Sequence Changes in a Nanobody Against the Curlin Subunit CsgB

The target was the curlin subunit CsgB from Photobacterium, and the binder was a nanobody of 123 residues.

Target sequence: MKSYQKLIIPLFLSGISFNVLSGDLAYNELSKLSELQLDYDNISSVKQNGAYNSTATVVQENKYGGLGNTAKVKQSGSRNDAYIAQKGSGNKAYIDQNGDDNYAAVLEDGFDNTGVILQYGSNNKAAIIQKGSKNRGEIAQYGNDNKALIVQKSNVRYFKSDINQTGGQTHVIINGMNKSITVR

Starting binder sequence: QVQLVESGGGLAQAGGSLRLSCAASGRTFGIFETAWFRQPPGKEREFVAAGIFRLGLTYYADSVKGRFTISRDNAKNTVYLQMNSLKPEDTAVYYCAADDTYGGSDPEEYAYWGQGTQVTVSS

Predicted complex (target, then binder):
């Protein structure tokens, strides 16, 4: 079975420098999947290193006729559960779970959305839900027992939202829906 | 497809309790959120409670906070609504709804619906 031809996309933004952050590492990992010429097909990578009883599920549907979706899951440790679902074009998702009993989900429906979940510790739970275009969401969980949700839904604008947690915290950001919620 | 079936409705006295069940079948793996809505006589459907159980998050309409509890049996693909301290204004058809993404309190955001179960609370 032959690999299909892929578009090589230079993802560098010339003239921009950032301190090393969780988001910067995620962009580097997503770039590495893009060894492509012109690519309308979805791309996924699941890497498990010492990942005992861990599960990664990637479901991708290239809708809307554009560039394919990109997904990467990296799992180290035990009983981690990762779920990426992408419907649309040019969406990017990265889940990195390092520890035990973590849950992460990135659900994207639209164009050019990017979702990143980084979990370093145990029993952390996170989800990013994106509907629309050009939304950016990042969740970084350090320590244990964190819960996070980012929802970005809009047909008329895009959102960039970050959650950073250090243990035992619950944090929810809902964009594009005029609703405040209190969660437990 | 996902099928949702409610049960546990009926007649109760004010101050009493009922427990509603929502059994899910079919392709239930992708369900992200399950919610209860209700439609009182002559009124529009309104939000009651929701759970994003894989995240351990639940939330409630103000009118039912402290009286109703949403929960899930992980083994049975069944979501419950425990309704305590019932009032006549809780009389409604109760609907279970689910979605593969976030629906919140907006019924238009839920893809799957049950048939409804009647709850009647008398004085």
């Amino acid at each position: 079975m032959k690999s299909y031809q892929k578009l090589i996309i230079p993802l560098f933004l010339s003239g921009i420098s950032f301190n090393v952050l969780s988001g910067d590492l995620a962009y580097n990992e997503l770039s590495k999947l893009s060894e492509l010429q012109l690519d309308y097909d979805n791309i996924s990578s699941v890497k498990q290193n010492g990942a005992y009883n861990s599960t990664a599920t990637v479901v991708q549907e290239n809708k809307y006729g554009g560039l394919g979706n990109t997904a990467k899951v990296k799992q180290s440790g035990s009983r981690n559960d990762a779920y990426i679902a992408q419907k649309g074009s040019g969406n990017k998702a990265y889940i990195d779970q390092n520890g035990d009993d973590n849950y992460a989900a990135v659900l994207e429906d639209g164009f050019d959305n990017t979702g990143v979940i980084l979990q370093y510790g145990s029993n952390n739970k996170a989800a990013i839900i994106q509907k629309g275009s050009k939304n950016r969401g990042e969740i970084a969980q350090y320590g244990n027992d964190n819960k996070a949700l980012i929802v970005q839904k809009s047909n008329v604008r895009y959102f960039k939202s970050d959650i950073n947690q250090t243990g035992g915290q619950t944090h929810v950001i809902i964009n594009g829906m005029n609703k405040s919620i209190t969660v437990r | 497809q996902v099928q949702l079936v409610e049960s546990g409705g009926g007649l109760a006295q004010a101050g009493g309790s009922l427990r509603l069940s929502c059994a899910a079948s079919g392709r239930t793996f992708g369900i992200f959120e399950t919610a209860w809505f209700r439609q009182p006589p002559g009124k529009e459907r309104e939000f009651v409670a929701a759970g994003i159980f894989r995240l351990g998050l639940t939330y409630y309409a103000d009118s039912v906070k402290g009286r109703f509890t949403i929960s899930r049996d992980n083994a049975k693909n069944t979501v419950y609504l425990q309704m305590n301290s019932l009032k006549p204004e809780d009389t409604a058809v109760y609907y279970c709804a689910a979605d593969d993404t976030y629906g919140g309190s907006d019924p238009e955001e839920y893809a799957y619906w049950g048939q409804g179960t009647q709850v009647t609370v008398s004085s």

Every structure and every effect on binding described here was computed, by modelling the complexes and scoring their interfaces, and none was measured. Residues are numbered sequentially along each chain as shown.

The first variant carried phenylalanine in place of Ile52, in the second binding loop (CDR2) of the nanobody. In the starting design, which served as the first template, Ile52 made only slight contact with the target's Leu149. The predicted affinity conferred by the replacement trailed that of the template, which was kept. Phe52 packed more fully against Leu149, so the contacts did not explain the decline.

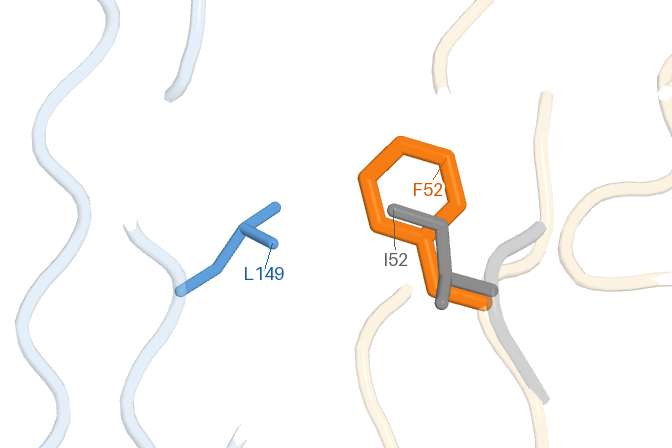
Close-up of phenylalanine (orange) in place of the binder's Ile52 (gray), with the target's Leu149 in blue. Here and below, any dashes link polar atoms that lie close in one sampled model; the text follows the consensus of the predictions, so the two can differ.

A second change was made to the binder: tyrosine in place of Gly56, also in CDR2. The backbone of Gly56 had hydrogen-bonded to the target's Lys147. The predicted outcome for binding was a decline, and the template stood. Tyr56 lay against the target's Lys125 instead, and the hydrogen bond was gone, perhaps because the bulky side chain did not fit where glycine had.

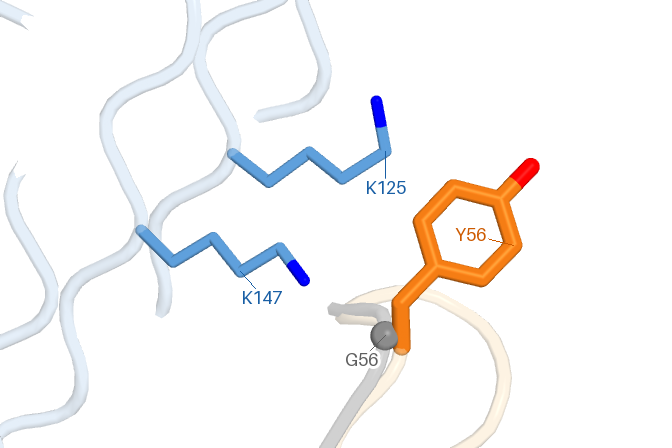
Close-up of tyrosine in place of the binder's Gly56, with the target's Lys125 and Lys147.

Threonine in place of Leu55 was evaluated next. This CDR2 leucine had packed against the target's Tyr103, Lys125, Ala126, Ala127 and Leu149, all in strands. The computed call on binding was strongly unfavorable, and the template was retained. Thr55 kept only the contact with Tyr103. A shorter, more polar side chain probably could not fill the hydrophobic surface that leucine had covered.

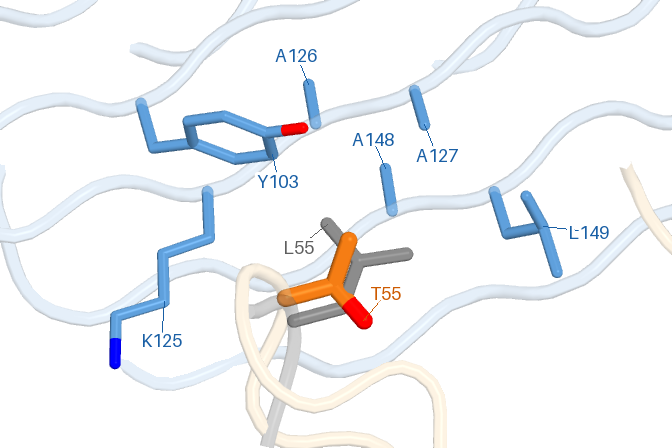
Close-up of threonine in place of the binder's Leu55, with the target's Tyr103, Lys125, Ala126, Ala127, Ala148 and Leu149.

The next variant joined two CDR2 replacements, leucine in place of Ile52 and phenylalanine in place of Leu57. Ile52 had only grazed the target's Leu149, while Leu57 packed on it. Our calculations indicated that the pair disfavored complex formation with the target, so neither was carried forward. Leu52 changed little. Phe57 spread over the target's Lys147, Ala148, Leu149, Thr170, Val172 and Val183, but the binder's Leu55 and Tyr102 both lost Leu149. The larger ring may have crowded its neighbors.

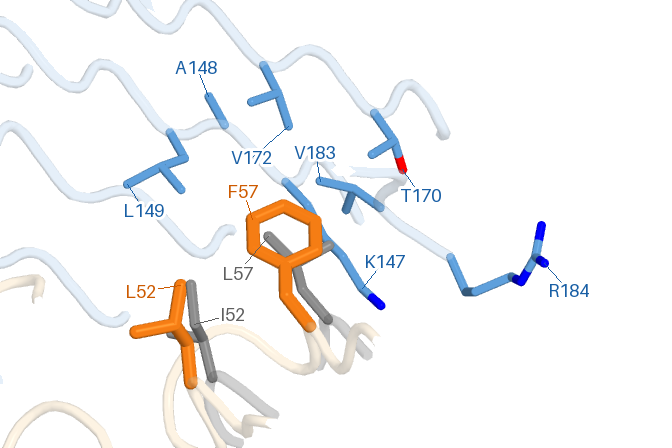
Close-up of leucine in place of the binder's Ile52 and phenylalanine in place of Leu57, with the target's Lys147, Ala148, Leu149, Thr170, Val172, Val183 and Arg184.

Valine in place of Phe29, in CDR1, was then combined with glutamate in place of Tyr102, in CDR3. Phe29 had packed on the target's Thr57 and Tyr83. Tyr102 had packed on Leu149, Val151, Ile174 and Met177, with a backbone hydrogen bond to Lys153. Carrying both replacements, the complex was predicted to be far less stable than the template, which remained in use. Neither new side chain could be placed with confidence. Glutamate probably suited this spot poorly, since it brought charge to a mostly hydrophobic patch, but the pair did not separate the two effects.

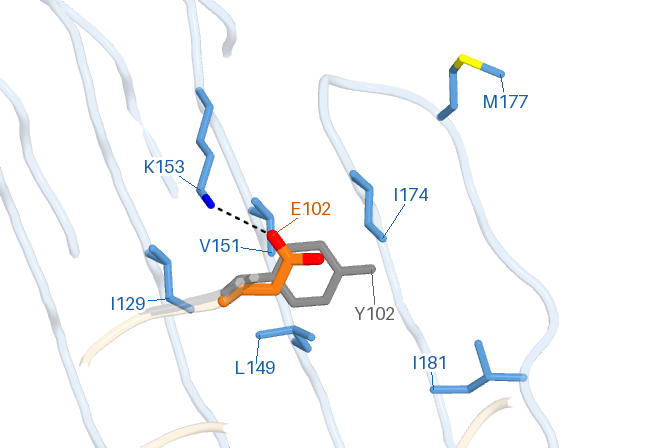
Close-up of glutamate in place of the binder's Tyr102, with the target's Ile129, Leu149, Val151, Lys153, Ile174, Met177 and Ile181.

Another variant had lysine in place of Arg54, in CDR2, and glycine in place of Ser105, in CDR3. Arg54 had formed a salt bridge with the target's Asp81 and packed on Tyr103, while Ser105 sat loosely near Lys179. The predicted affinity conferred by the pair exceeded that of the template, and this variant became the new template. Lys54 kept Tyr103 but gave up the salt bridge. Gly105 gained a backbone hydrogen bond to Lys179, which may have helped, though the two replacements were not tested apart.

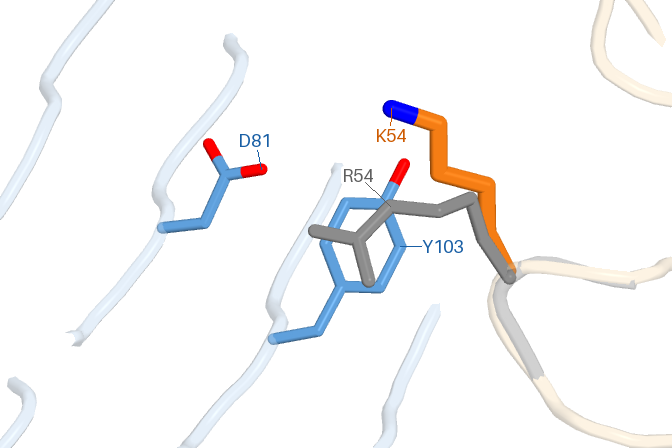
Close-up of lysine in place of the binder's Arg54, with the target's Asp81 and Tyr103.

Two changes were made to the new template: arginine in place of Lys54, and isoleucine in place of Leu55. Lys54 packed on the target's Tyr103, and Leu55 still covered Tyr103, Lys125, Ala126, Ala127 and Leu149. The predicted outcome for binding was a decline, and the template was unchanged. Arg54 recovered the salt bridge with Asp81, and Ile55 kept every contact of the leucine, so the contacts gave no clear reason for the loss.

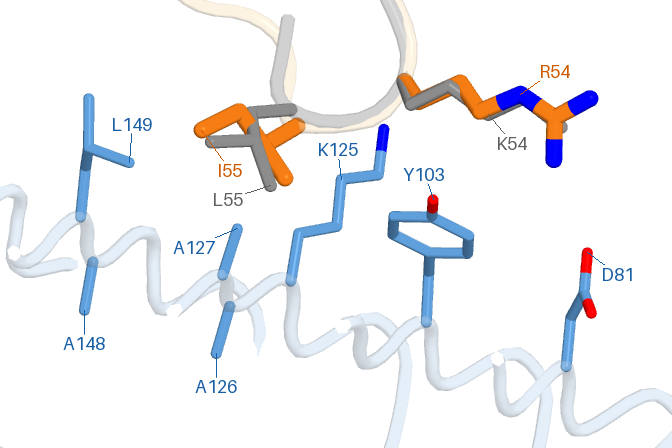
Close-up of arginine in place of the binder's Lys54 and isoleucine in place of Leu55, with the target's Asp81, Tyr103, Lys125, Ala126, Ala127, Ala148 and Leu149.

Alanine in place of Gly56 and arginine in place of Tyr102 were evaluated together. Gly56 supplied the backbone hydrogen bond to the target's Lys147, and Tyr102 now packed on Ile181 as well as its earlier partners. The computed call was strongly unfavorable, and the pair was dropped. Neither residue kept a reliably modelled contact. Arginine, charged and without an aromatic ring, was probably a poor substitute for tyrosine, although alanine may have contributed.

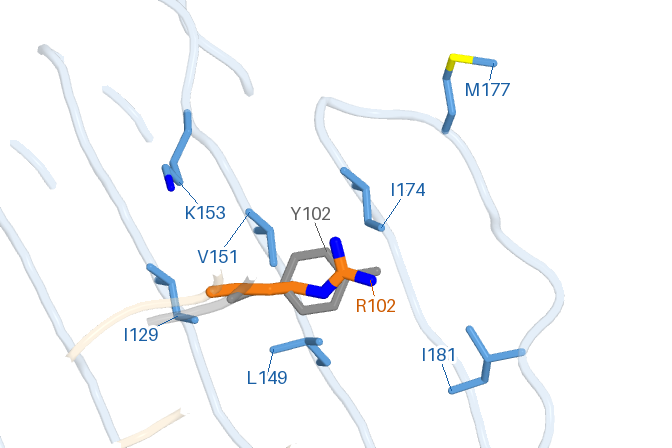
Close-up of arginine in place of the binder's Tyr102, with the target's Ile129, Leu149, Val151, Lys153, Ile174, Met177 and Ile181.

The next pair was leucine in place of Tyr59, in CDR2, and glutamate in place of Gly103, in CDR3. Tyr59 packed on the target's Ile181, in a loop, and Gly103 came only close to Met177. Our calculations indicated that the pair disfavored complex formation with the target, and the template was held. Leu59 still touched Ile181. Glu103 formed a salt bridge with Lys153, but the binder's Glu109 lost its own to the same lysine, so the new charge probably brought little net gain.

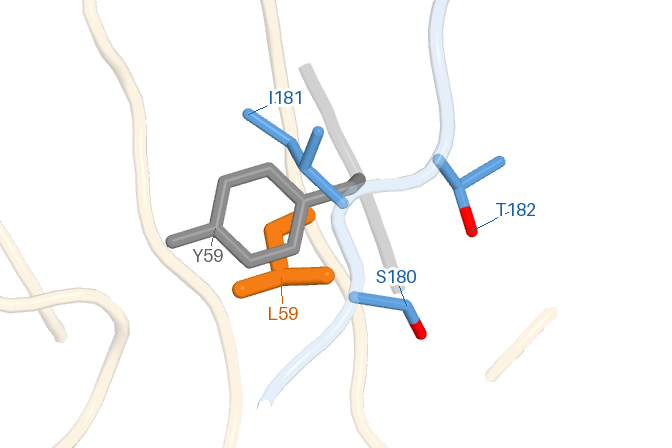
Close-up of leucine in place of the binder's Tyr59, with the target's Ser180, Ile181 and Thr182.

Arginine in place of Tyr102 returned, this time with phenylalanine in place of the neighboring Gly103. The template's contacts here were the tyrosine's broad packing and backbone hydrogen bond to the target's Lys153, and the glycine's slight approach to Met177. Carrying both, the complex was predicted to be far less stable than the template, which stayed in place. Neither new residue was positioned with confidence. The loss of tyrosine's ring again offered a plausible reason, without excluding the bulk added at 103.

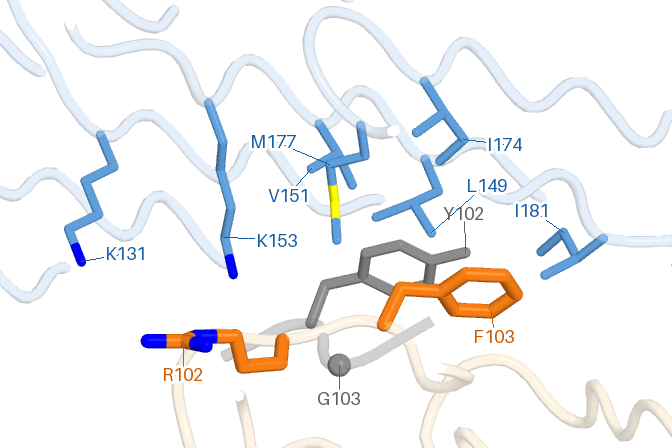
Arginine in place of the binder's Tyr102 and phenylalanine in place of Gly103, laid onto the earlier design's pose, with the target's Lys131, Leu149, Val151, Lys153, Ile174, Met177 and Ile181.

A further variant had lysine in place of Phe32, in CDR1, and asparagine in place of Tyr102. Phe32 packed on the target's Ala127 and Ile129, and Tyr102 made the contacts already described. The predicted affinity conferred by the pair trailed that of the template by a wide margin, and the template was kept. Neither new side chain had a dependable position. Both replacements put polar groups where aromatic rings had met a largely hydrophobic surface, which probably weakened the fit.

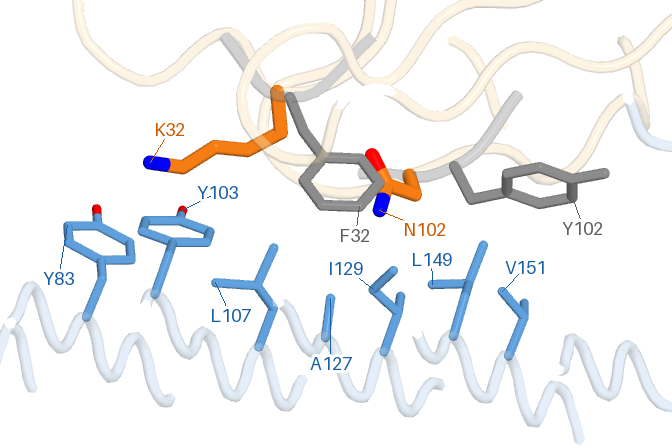
Close-up of lysine in place of the binder's Phe32 and asparagine in place of Tyr102, with the target's Tyr83, Tyr103, Leu107, Ala127, Ile129, Leu149 and Val151.

Two changes were then made together: isoleucine in place of Leu55, and leucine in place of Gly104, in CDR3. Leu55 had its usual five partners, and Gly104 only skirted the target's Lys179. The predicted outcome for binding was an improvement, and the variant became the template. Ile55 preserved the leucine's contacts. Leu104 packed on Ile174, Met177, Lys179 and Ile181 and added a backbone hydrogen bond to Lys179, while Tyr102 gave up some contacts nearby. The added hydrophobic side chain was the likelier source of the gain, though it was not isolated.

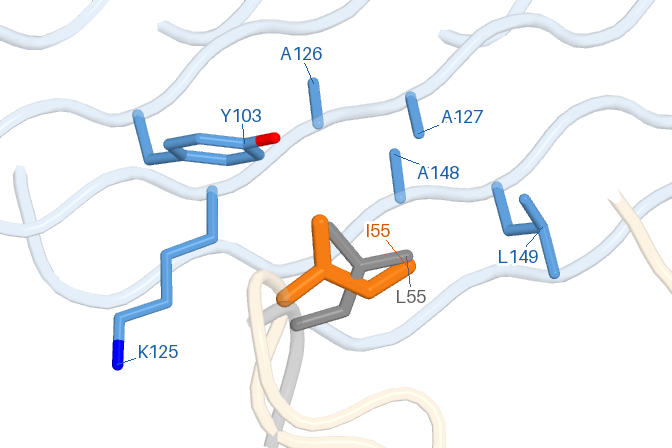
Close-up of isoleucine in place of the binder's Leu55, with the target's Tyr103, Lys125, Ala126, Ala127, Ala148 and Leu149.

Valine in place of Ile55 and tryptophan in place of Tyr102 were evaluated on this template. Ile55 had the five contacts just described, and Tyr102 now packed on the target's Ile129, Lys131, Val151 and Met177. The computed call was strongly unfavorable, and both were set aside. The binder shifted on the target. Val55 moved to Tyr103, Ala105 and Leu107, and Trp102 to a patch around Leu107, Glu108 and Asp109. The larger tryptophan may not have fitted the tyrosine's place, but valine could also have mattered.

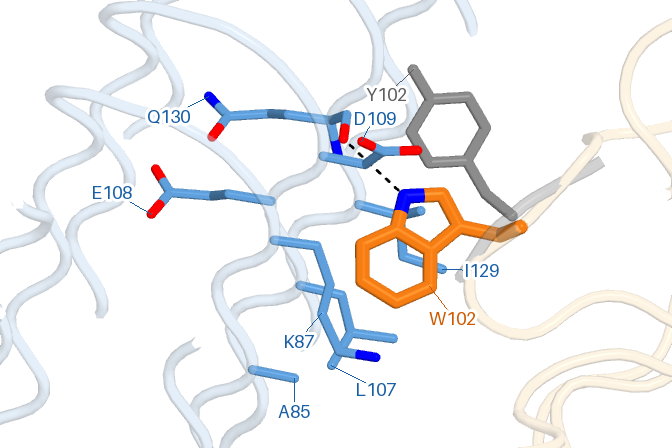
Tryptophan in place of the binder's Tyr102, with the old binder laid onto the new pose and the target's Ala85, Lys87, Leu107, Glu108, Asp109, Ile129 and Gln130.

The following variant paired glutamine in place of Phe32 with valine in place of Ile55. Phe32 packed on the target's Leu107, Ala127 and Ile129, and Ile55 on its five partners. Our calculations indicated that the pair strongly disfavored complex formation with the target, and the template was left as it was. The binder shifted again, Gln32 held no lasting contact, and Val55 reached only Leu107. Losing an aromatic ring to a polar side chain was a probable cause, shared to an unknown degree with the smaller valine.

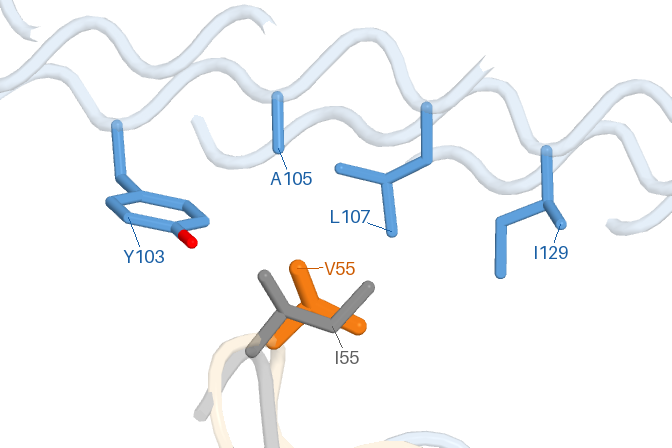
Valine in place of the binder's Ile55, with the old binder laid onto the new pose and the target's Tyr103, Ala105, Leu107 and Ile129.

Tyrosine in place of Thr101 was next joined to histidine in place of Tyr102, both in CDR3. Thr101 packed on the target's Ile129 and Lys131 and hydrogen-bonded to Lys131, beside the tyrosine's contacts with Ile129, Lys131, Val151 and Met177. Carrying both, the complex was predicted to be far less stable than the template, which was retained. His102 kept all four partners, and Tyr101 added Leu107 and Asp109 but lost the hydrogen bond. That loss alone hardly accounted for so large a decline.

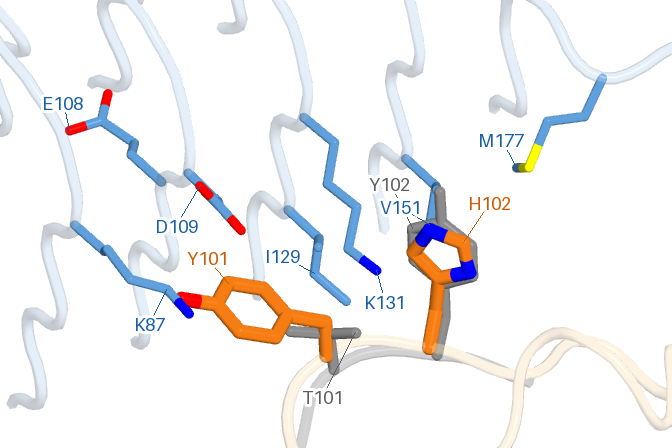
Close-up of tyrosine in place of the binder's Thr101 and histidine in place of Tyr102, with the target's Lys87, Glu108, Asp109, Ile129, Lys131, Val151 and Met177.

Glycine was then placed at two positions, in place of Glu33, in CDR1, and in place of Leu104. Glu33 had no steady contact with the target, whereas Leu104 packed on Ile174, Met177, Lys179 and Ile181. The predicted affinity conferred by the pair trailed that of the template by a wide margin, so Glu33 and Leu104 stayed. Gly104 only brushed Ile181. Removing the leucine's hydrophobic side chain was the likelier cause, though the change at 33 was not tested alone.

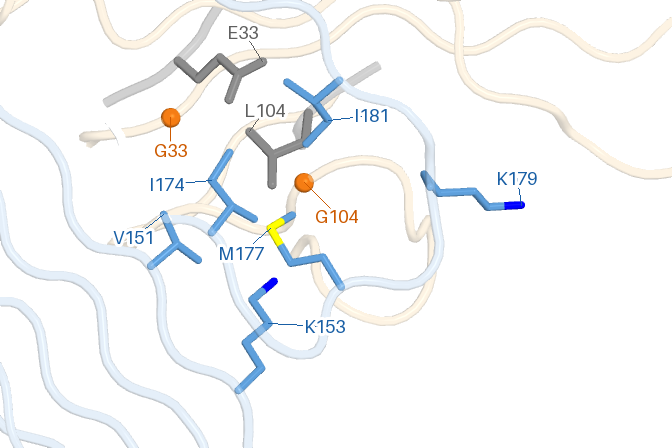
Close-up of glycine in place of the binder's Glu33 and Leu104, with the target's Val151, Lys153, Ile174, Met177, Lys179 and Ile181.

A single change was made next: isoleucine in place of Tyr59, which packed on the target's Ile181. The predicted outcome for binding was a steep decline, and the template was not altered. Ile59 still packed on Ile181, but contacts elsewhere rearranged, including the loss of Phe29 from the target's Tyr83. An aliphatic side chain apparently could not do all that the aromatic tyrosine did.

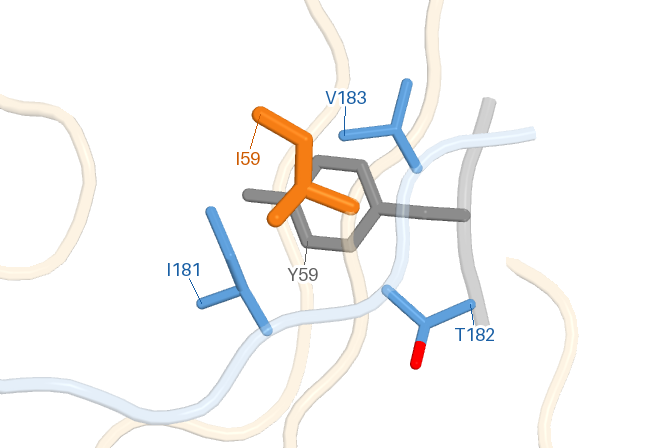
Close-up of isoleucine in place of the binder's Tyr59, with the target's Ile181, Thr182 and Val183.

Phenylalanine in place of Ile52 was evaluated again, now on a template that differed from the starting design at positions 54, 55, 104 and 105. Ile52 still only grazed the target's Leu149. The computed call was favorable, and the variant became the template. Phe52 packed on Leu149, as it had in the starting design, but now Phe32 also gained Tyr103 and Ala105, and Thr101 gained Leu107. The added aromatic surface probably helped in this setting; why it had not done so earlier remained unclear.

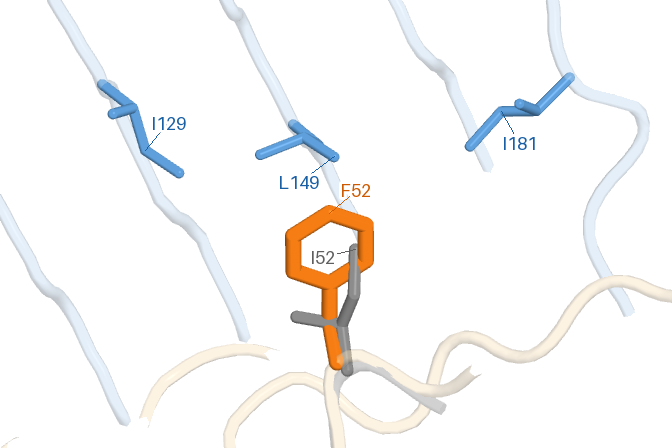
Close-up of phenylalanine in place of the binder's Ile52, with the target's Ile129, Leu149 and Ile181.

This last variant was the best overall, with predicted binding far better than that of the starting design. It carried Phe52, Lys54, Ile55, Leu104 and Gly105.

Final binder sequence: QVQLVESGGGLAQAGGSLRLSCAASGRTFGIFETAWFRQPPGKEREFVAAGFFKIGLTYYADSVKGRFTISRDNAKNTVYLQMNSLKPEDTAVYYCAADDTYGLGDPEEYAYWGQGTQVTVSS

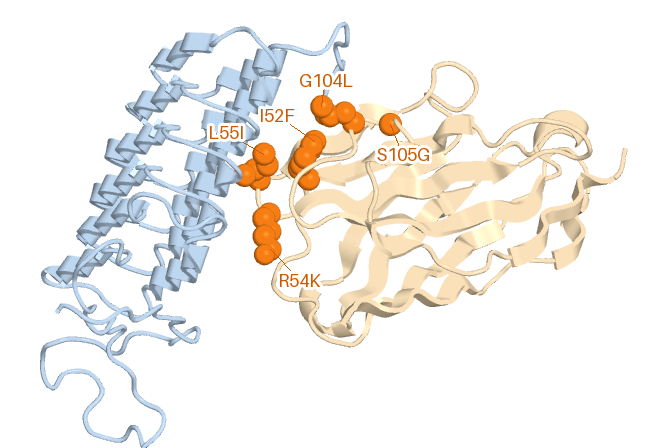
The whole final complex, with the target in pale blue, the binder in pale orange and the side chains that differ from the starting design as orange spheres.

Taken together, the predictions favored a binder that laid hydrophobic and aromatic side chains across the target's strands and the nearby loop. Position 55 called for leucine or isoleucine: threonine alone was strongly unfavorable, and valine appeared only in failing pairs. Position 102 favored tyrosine, since glutamate, arginine, asparagine, tryptophan and histidine all accompanied large declines, though always with a second replacement. Phenylalanine at 32 and leucine at 104 looked valuable on similar, paired evidence. Tyrosine at 59 was better supported, because isoleucine failed there alone. Gly56 was best left alone, as tyrosine cost binding by itself. Lysine at 54 did better than arginine in paired tests, despite losing a salt bridge, and Phe52 helped only in the later template. Glu109, never replaced, offered a salt bridge to the target's Lys153. The predictions advised against polar or charged side chains at 32 and 102, and against assuming that more contacts, or a new salt bridge, would mean stronger binding.